# Edits to a minibinder against a Fibrobacter CdiA domain protein

The target is a tRNA nuclease CdiA C-terminal domain-containing protein from an unclassified Fibrobacter.

Target sequence: MAKLDASLKSAYELAAKNLALTKFPEEDWIRVNGVRLSKTRKIQSEKSKNAKDVLEKEMEIASMLAAAGHFVWMLPENNAVGKNPDAIIDGLIYDFKQVKLSKVEQRFVEALKQANNVVLRLLDERNVSRVLGKIKKHVKNKKVGTLFVIIGSDVRRFDFDEI

Starting binder sequence: SKAKKKREGAEVNLLQLKSGMGQVEIEYGVLKERLAEAEEEGDEEEVKRVKKLLKKYKKQLKDYAESIKDAEEDLKEAEAEEAAE

A model of the two together, with the target as the first chain:
């Protein structure tokens, strides 16, 4: 099991690094609490209190993912058509939502408009199955996609076909 | 430009899908090795469990392959739009 975990982690580390460097070859990255943060994103966050507050919340999420052993690259604001996804995690692109259970469905749908993969941090719910139940109808026919659910310090990963 | 941003987004999506498929391929290979071990040990419950997971991952690989094909078509379309600008 340790050998298996190490092999998967090495593949995930390379996938995250390769995707970030391929998409943003001119970007500088700084290391903050185990997370690779775009220098451009940090500079952008300093332009207003709202931008600072947004990045602070996202870095809390990113740091919890990094503490759980995931390879997180927080992206500059974007150059793709549409919205700004937040991060590359283990080689896939994610949008982050910090949310109460009462808003989780709405916010999950909003996140799907920005990325194929979603991180949900729940502020007021302890039961992962309730969270999955609320979003199930929005993923049941999707072919690929990954969800992280964060409750307290607990980080759980689900492929959409497991939900 | 708008067309350039669309093409760049399509390129990242394709790269992300290829990376995801590669990760499932590694996991699939590890499970095939686990199956061989469980069969040698005569652990019938583990054989059933691993076979079920292998079916799941095989389906995920098919789904990734289909998504990659779609993403390749999206990239070609975006490239044509950019060239027309």
């Amino acid at each position: 099991m340790a050998k298996l975990d190490a092999s998967l982690k090495s593949a995930y580390e390379l996938a995250a690094k390769n995707l970030a460097l391929t998409k943003f070859p001119e970007e500088d990255w700084i290391r903050v609490n185990g997370v690779r943060l775009s220098k451009t994103r940090k500079i952008q966050s300093e332009k207003s209190k709202n931008a600072k507050d947004v990045l602070e919340k996202e870095m809390e999420i990113a740091s919890m993912l990094a503490a759980a052993g995931h390879f997180v690259w927080m992206l500059p604001e974007n150059n793709a058509v549409g919205k700004n996804p937040d991060a590359i995690i283990d080689g896939l692109i994610y949008d982050f939502k910090q949310v109460k259970l009462s808003k989780v469905e709405q916010r999950f749908v909003e996140a799907l408009k920005q990325a194929n993969n979603v991180v949900l941090r729940l502020l007021d719910e302890r039961n992962v199955s309730r969270v999955l139940g609320k979003i199930k109808k929005h993923v049941k026919n999707k072919k690929v996609g990954t969800l992280f659910v964060i409750i307290g310090s607990d980080v759980r990963r689900f492929d959409f076909d497991e939900i | 430009s708008k067309a350039k941003k669309k093409r760049e987004g399509a390129e990242v999506n394709l790269l992300q899908l290829k990376s995801g498929m590669g990760q499932v391929e590694i996991e699939y290979g590890v499970l095939k090795e686990r199956l061989a071990e469980a069969e040698e040990e005569g652990d019938e419950e583990e054989v059933k469990r691993v076979k079920k997971l292998l079916k799941k991952y095989k389906k995920q690989l098919k789904d990734y392959a289909e998504s990659i094909k779609d993403a390749e078509e999206d990239l070609k379309e975006a490239e044509a739009e950019e060239a027309a600008e």

All structures and binding effects described here were computed, and none was measured.

## 1. Q23H

The first variant replaced Q23, on the binder's first helix, with histidine. The glutamine had rested against target Y12 and hydrogen-bonded to the backbone of target D90.

The edit was predicted to be neutral, so the starting design remained the running best. H23 lost the hydrogen bond but packed against target Y12, D90 and L92, while binder V30 picked up target L8. The added packing may have roughly paid for the lost bond.

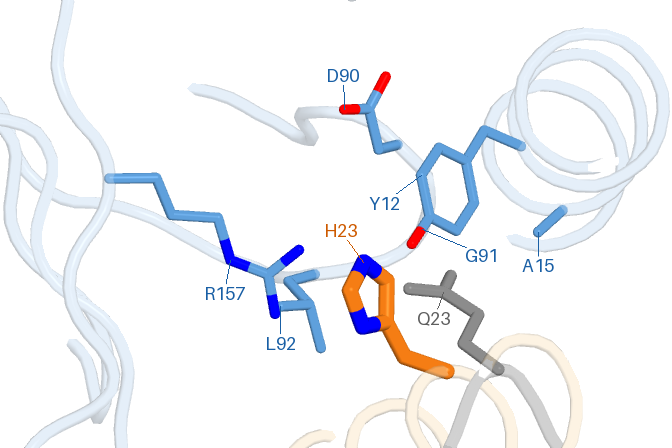
Q23H near target Y12, D90 and L92, with the old side chain in gray, the new one in orange and the target's residues in blue. In every panel, a dashed line is a polar contact in that particular model; the description keeps to bonds found in a majority of the models.

## 2. L15A and E66K

Binder L15, on the first helix, had leaned on the helical target residue L19. Binder E66, on the second helix, had formed a salt bridge with K143 in a target loop.

Changing both was predicted to be harmful, and the variant was dropped. It could not be placed on the target with confidence. Alanine removes most of a hydrophobic side chain, and lysine puts a positive charge where an acid had paired with K143. Either could explain the loss.

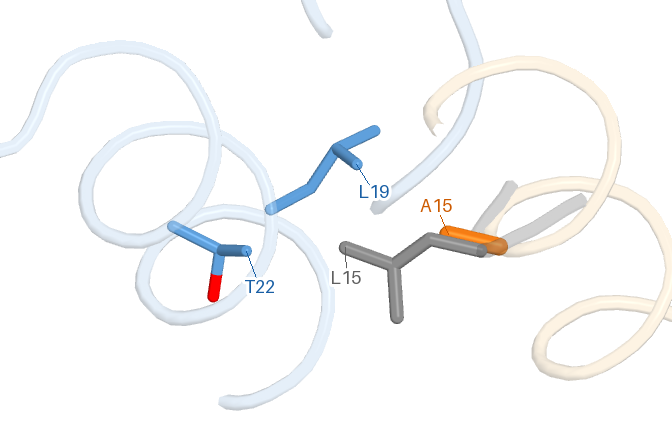
L15A beside target L19 and T22, with the variant laid onto the earlier design's pose.

## 3. Y64E

This variant put glutamate in place of Y64, a tyrosine on the binder's second helix that lay against the target loop residue V144.

The change was predicted to be strongly deleterious and was not kept. No reliable binding pose emerged. A charged carboxylate is probably a poor substitute for an aromatic ring against the nonpolar surface of a valine.

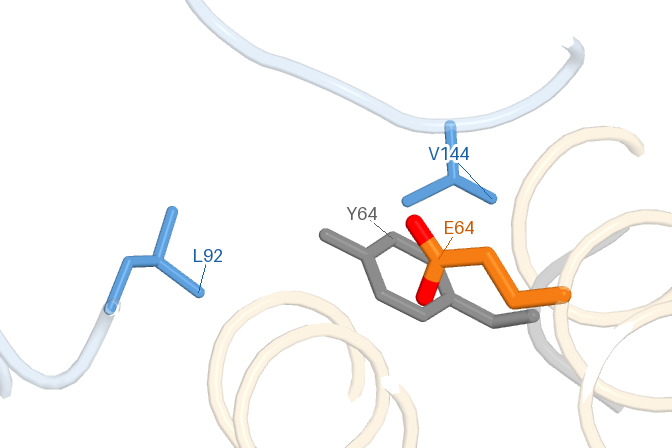
Y64E with target L92 and V144.

## 4. E8L and Q16M

Both edits fell on the binder's first helix. E8 had only grazed target K23, whereas Q16 packed on target I93 and hydrogen-bonded to both the I93 backbone and N117.

Together they were predicted to be deleterious, which left the starting design in place. The variant's position on the target was uncertain. Methionine cannot reproduce the hydrogen bonds of a glutamine amide, making Q16M the likelier cause, although neither edit was tested alone.

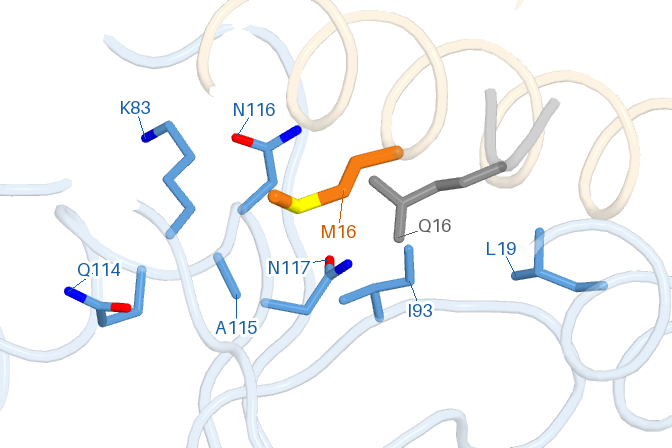
Q16M among target I93, A115, N116 and N117.

## 5. K56R

K56, on the binder's second helix, became arginine. The lysine had lain against target E162 and formed a salt bridge with it.

This edit was predicted to be beneficial, and the variant became the running best. R56 made salt bridges with three target acids, D159, D161 and E162, and packed on D161. Binder I26 also gained contact with target L8. Arginine's broad guanidinium group can engage several carboxylates at once, which probably suited this acidic cluster better than lysine's single amino group.

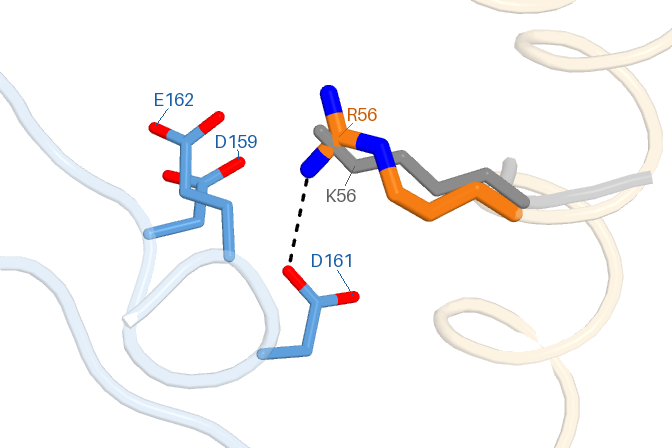
K56R next to target D159, D161 and E162.

## 6. Y64M

With R56 in place, binder Y64 still rested on target V144. This time it was changed to methionine.

The variant was discarded, as the edit was predicted to be very harmful. Like Y64E, it yielded no dependable pose. Since methionine is hydrophobic, the glutamate's charge was unlikely to be the whole story at this position. Both results suggest a need for tyrosine's size or rigid ring, possibly to support the binder's own fold as well.

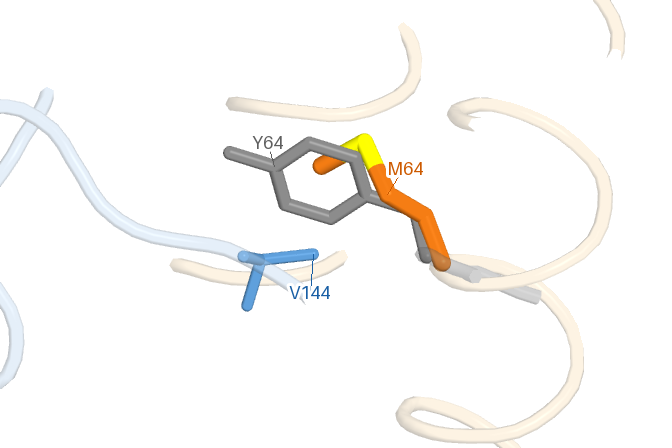
Y64M by target V144, with the variant laid onto the earlier design's pose.

## 7. L15V and E27Q

On the binder's first helix, L15 had been in contact with target L19 and T22, and E27 had hydrogen-bonded to target Y12.

The pair was predicted to be highly deleterious and was not carried forward. The complex could not be modelled convincingly. Valine is shorter than leucine and less suited to a helix, while glutamine can still hydrogen-bond but lacks the charge of glutamate. Both variants that shortened L15 fared badly, though each carried a second edit that may have been responsible.

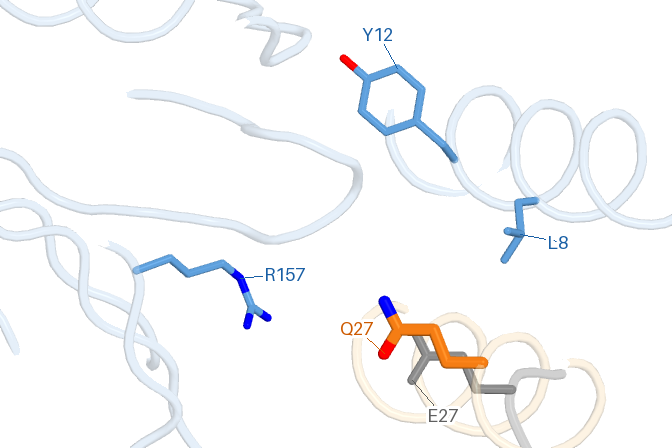
E27Q with target L8, Y12 and R157.

## 8. E8I

Binder E8, near the start of the first helix, had no lasting contact with the target in the running best. It was replaced by isoleucine.

This was predicted to be harmless but no help, and the running best stood. I8 found no steady partner either, and binder S19 lost its hydrogen bond to the backbone of target G91. A hydrophobic side chain apparently had nothing to bury itself against here. The result also hints that Q16M, more than E8L, accounted for the outcome of variant 4.

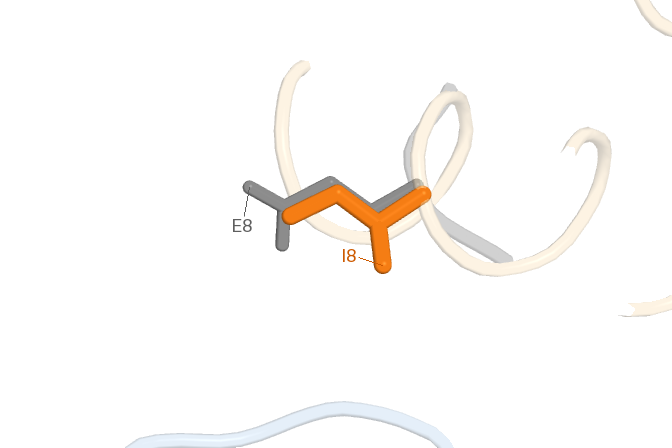
E8I, with the old binder laid onto the new pose and no target residue close enough to be drawn.

## 9. V30F and Q60R

V30, on the binder's first helix, had not been holding a consistent contact with the target. Q60, on the second, hydrogen-bonded to target D159 and D161 and packed on the latter.

The combination was predicted to be helpful, and both edits joined R56 in the running best. F30 reached L4 and L8 on a target helix. R60 packed on target D159 and D161 and formed salt bridges with them and with E162, despite lying near the positive target R157.

Contacts also shifted along the binder's first helix. Q16 traded its hydrogen bond to the target I93 backbone for one to the N116 backbone, and Q23 gained target L92. Binder L15 moved from target T22 to K23, which binder V12 no longer touched. Better hydrophobic coverage and better charge pairing were both plausible gains, and their shares could not be separated.

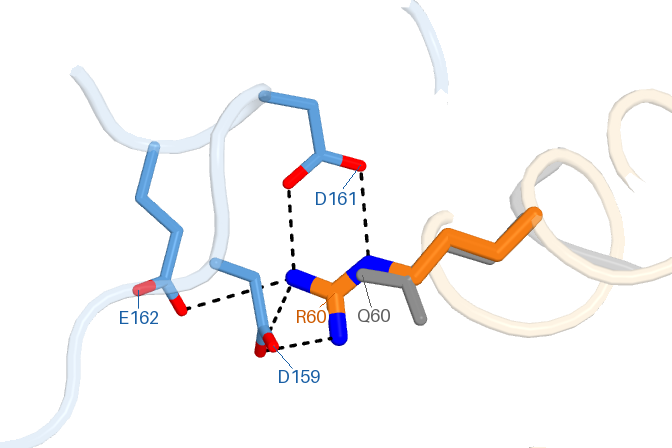
Q60R facing target D159, D161 and E162.

## 10. Q16V and D63Q

Binder Q16 now packed against target I93 and N116 and hydrogen-bonded to the N116 backbone. D63, on the binder's second helix, rested against target K143.

These edits were predicted to be severely harmful, and neither was retained. Q63 still touched K143, but V16 kept only I93, and binder L15 lost target K23. Valine has neither the reach nor the polar tip of glutamine, so the loss of the N116 contacts was a likely cause, in keeping with the variant containing Q16M. Removing a negative charge near K143 may also have contributed.

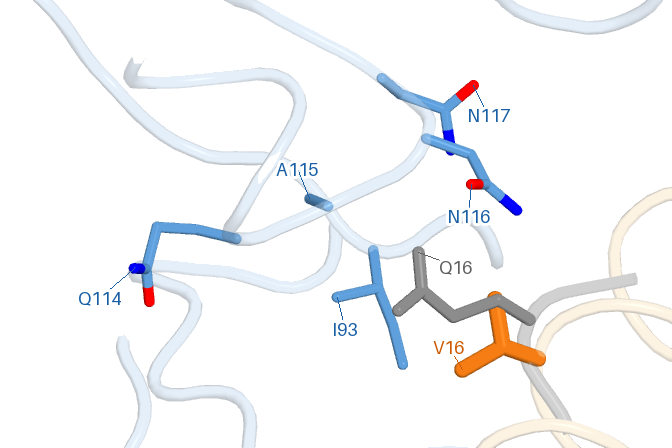
Q16V with target I93, N116 and N117.

## 11. R56L and Y57D

This variant altered neighbours on the binder's second helix. R56 had a salt bridge to target E162, and Y57 made only glancing contact with target R157 and D159.

A strongly deleterious effect was predicted, so the running best was unchanged. The variant did not settle into a credible pose. One edit removed a positive charge from beside the target's acidic cluster and the other added a negative one, so both probably worked against the charge pairing there.

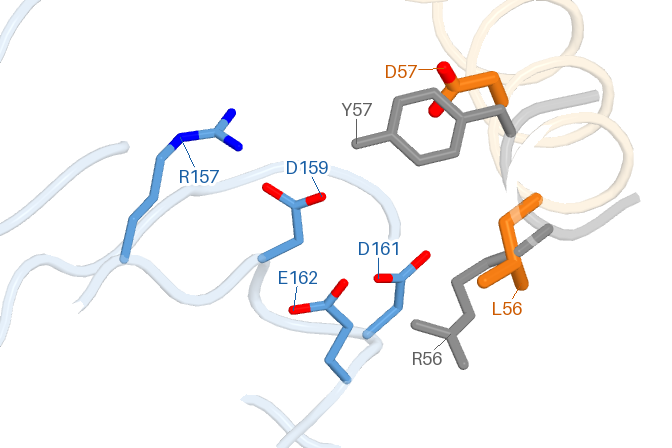
R56L and Y57D near target R157, D159, D161 and E162.

## 12. L17T

Threonine replaced L17, a residue on the binder's first helix that just brushed target N116 and V144.

The swap was predicted to be neutral and was not adopted. T17 still skimmed N116, and farther along the helix binder R34 lost contact with target M1. The leucine had seemingly contributed too little to the interface for a smaller, more polar residue to matter.

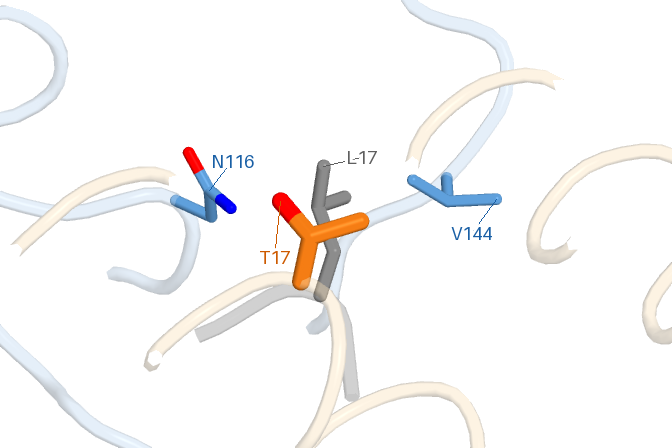
L17T beside target N116 and V144.

## 13. Q23H

The first edit was tried again, now in a binder carrying F30, R56 and R60. Here binder Q23 packed on target Y12 and L92 and hydrogen-bonded to the backbone of target D90.

In this setting histidine was predicted to be beneficial, giving a new running best. H23 packed on target Y12, D90 and L92, just as in variant 1. Binder E8 gained contact with target V81, and binder S19 with target L19. The histidine's own contacts did not explain the different outcomes. The intervening edits may have seated the helix in a way that better accommodated the ring.

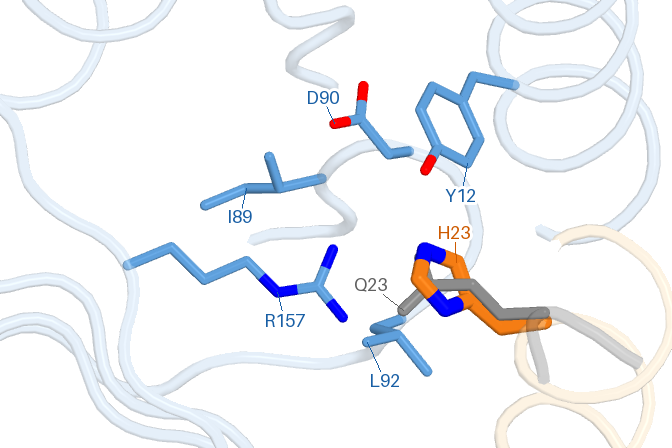
Q23H among target Y12, D90 and L92.

## 14. E37K and D63F

E37, on the binder's first helix, lay at the fringe of target M1 and L4. Binder D63 was still in contact with target K143.

Taken together, the edits were predicted to be neutral, and they were set aside. K37 only grazed M1, while F63 covered both K143 and target V144. Binder R60 also reached V144, but binder Q16 lost its hydrogen bond to the target N116 backbone. Gains and losses may have cancelled. The acid at position 63 appeared dispensable, which pointed further toward Q16V as the trouble in variant 10.

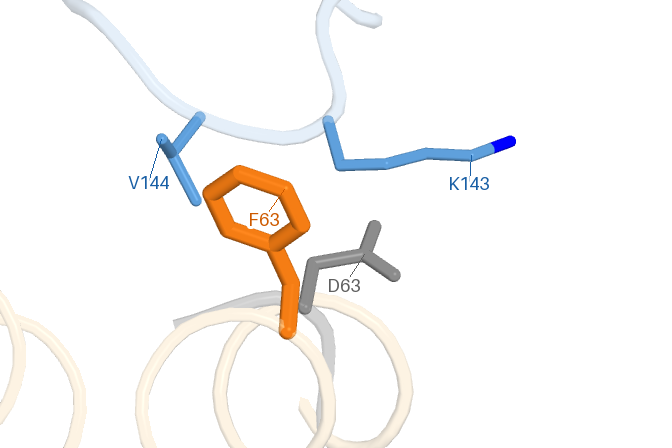
D63F next to target K143 and V144.

## 15. E8A and G9D

These adjacent residues near the start of the binder's first helix faced a target loop. E8 packed on target V81, and G9 scarcely touched it.

The double edit was predicted to be helpful and entered the running best. A8 made no steady contact, but D9 packed on target K83 and hydrogen-bonded to its backbone. This new attachment to the loop was a likely source of the gain. Alanine's preference for helices and the removal of a flexible glycine could also have helped, so neither edit could take sole credit.

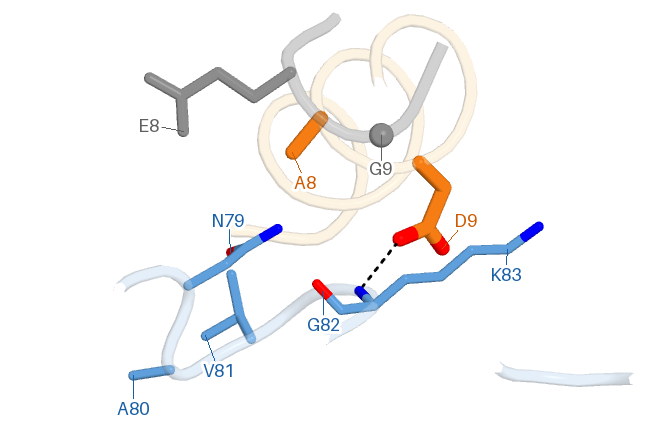
G9D and E8A alongside target V81, G82 and K83.

## 16. V12L and S67F

Binder V12, on the first helix, had packed against target K83. S67, on the second helix, had no persistent target contact.

Enlarging both was predicted to be beneficial, and the variant took over as the running best. L12 kept K83 and extended to target P85, while F67 lay against target K143 and V144. Each edit probably covered more nonpolar surface on a target loop, including the hydrocarbon part of a lysine, though their separate effects were not tested.

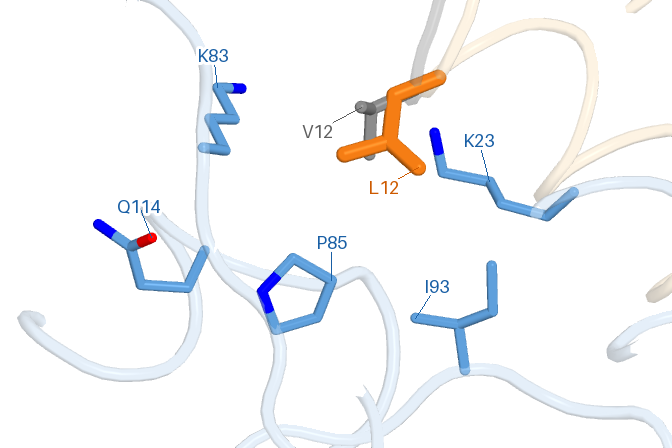
V12L with target K23, K83 and P85.

## The resulting design

Variant 16 was the best overall, carrying E8A, G9D, V12L, Q23H, V30F, K56R, Q60R and S67F. It was predicted to be far better than the starting design, and its interface was modelled with confidence.

Final binder sequence: SKAKKKRADAELNLLQLKSGMGHVEIEYGFLKERLAEAEEEGDEEEVKRVKKLLKRYKKRLKDYAEFIKDAEEDLKEAEAEEAAE

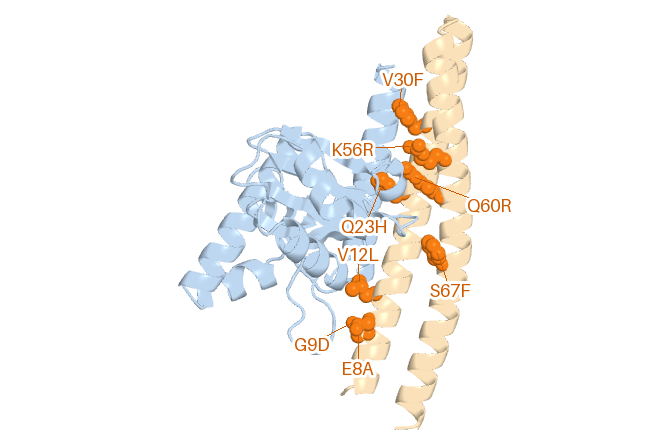
The whole final complex, with the target in pale blue, the binder in pale orange and the side chains that differ from the start as orange spheres.

## What this target wants from a binder

Along the binder's first helix, the predictions favored hydrophobic side chains long enough to reach the target: L12 against K83 and P85, L15 against L19 and K23, I26 against A11 and Y12, and F30 against L4 and L8. Polar binder residues lay among them, with D9, Q16 and S19 bonding to the target backbone at K83, N116 and G91, respectively, and E27 engaging target Y12 and R157. Histidine at binder position 23 packed on target Y12, D90 and L92, but was favored only after other edits were in place.

On the second helix, the predictions favored arginines at positions 56 and 60 facing target D159, D161 and E162, and the aromatic Y64 and F67 against the target loop bearing K143 and V144. Binder positions 8, 17, 37 and 63 appeared more tolerant.

The predictions argued most directly against replacing binder Y64 with a non-aromatic residue. They also disfavored variants that shortened L15, removed the amide of Q16, or made positions 56 and 57 more negative, although those lessons all rest on paired edits.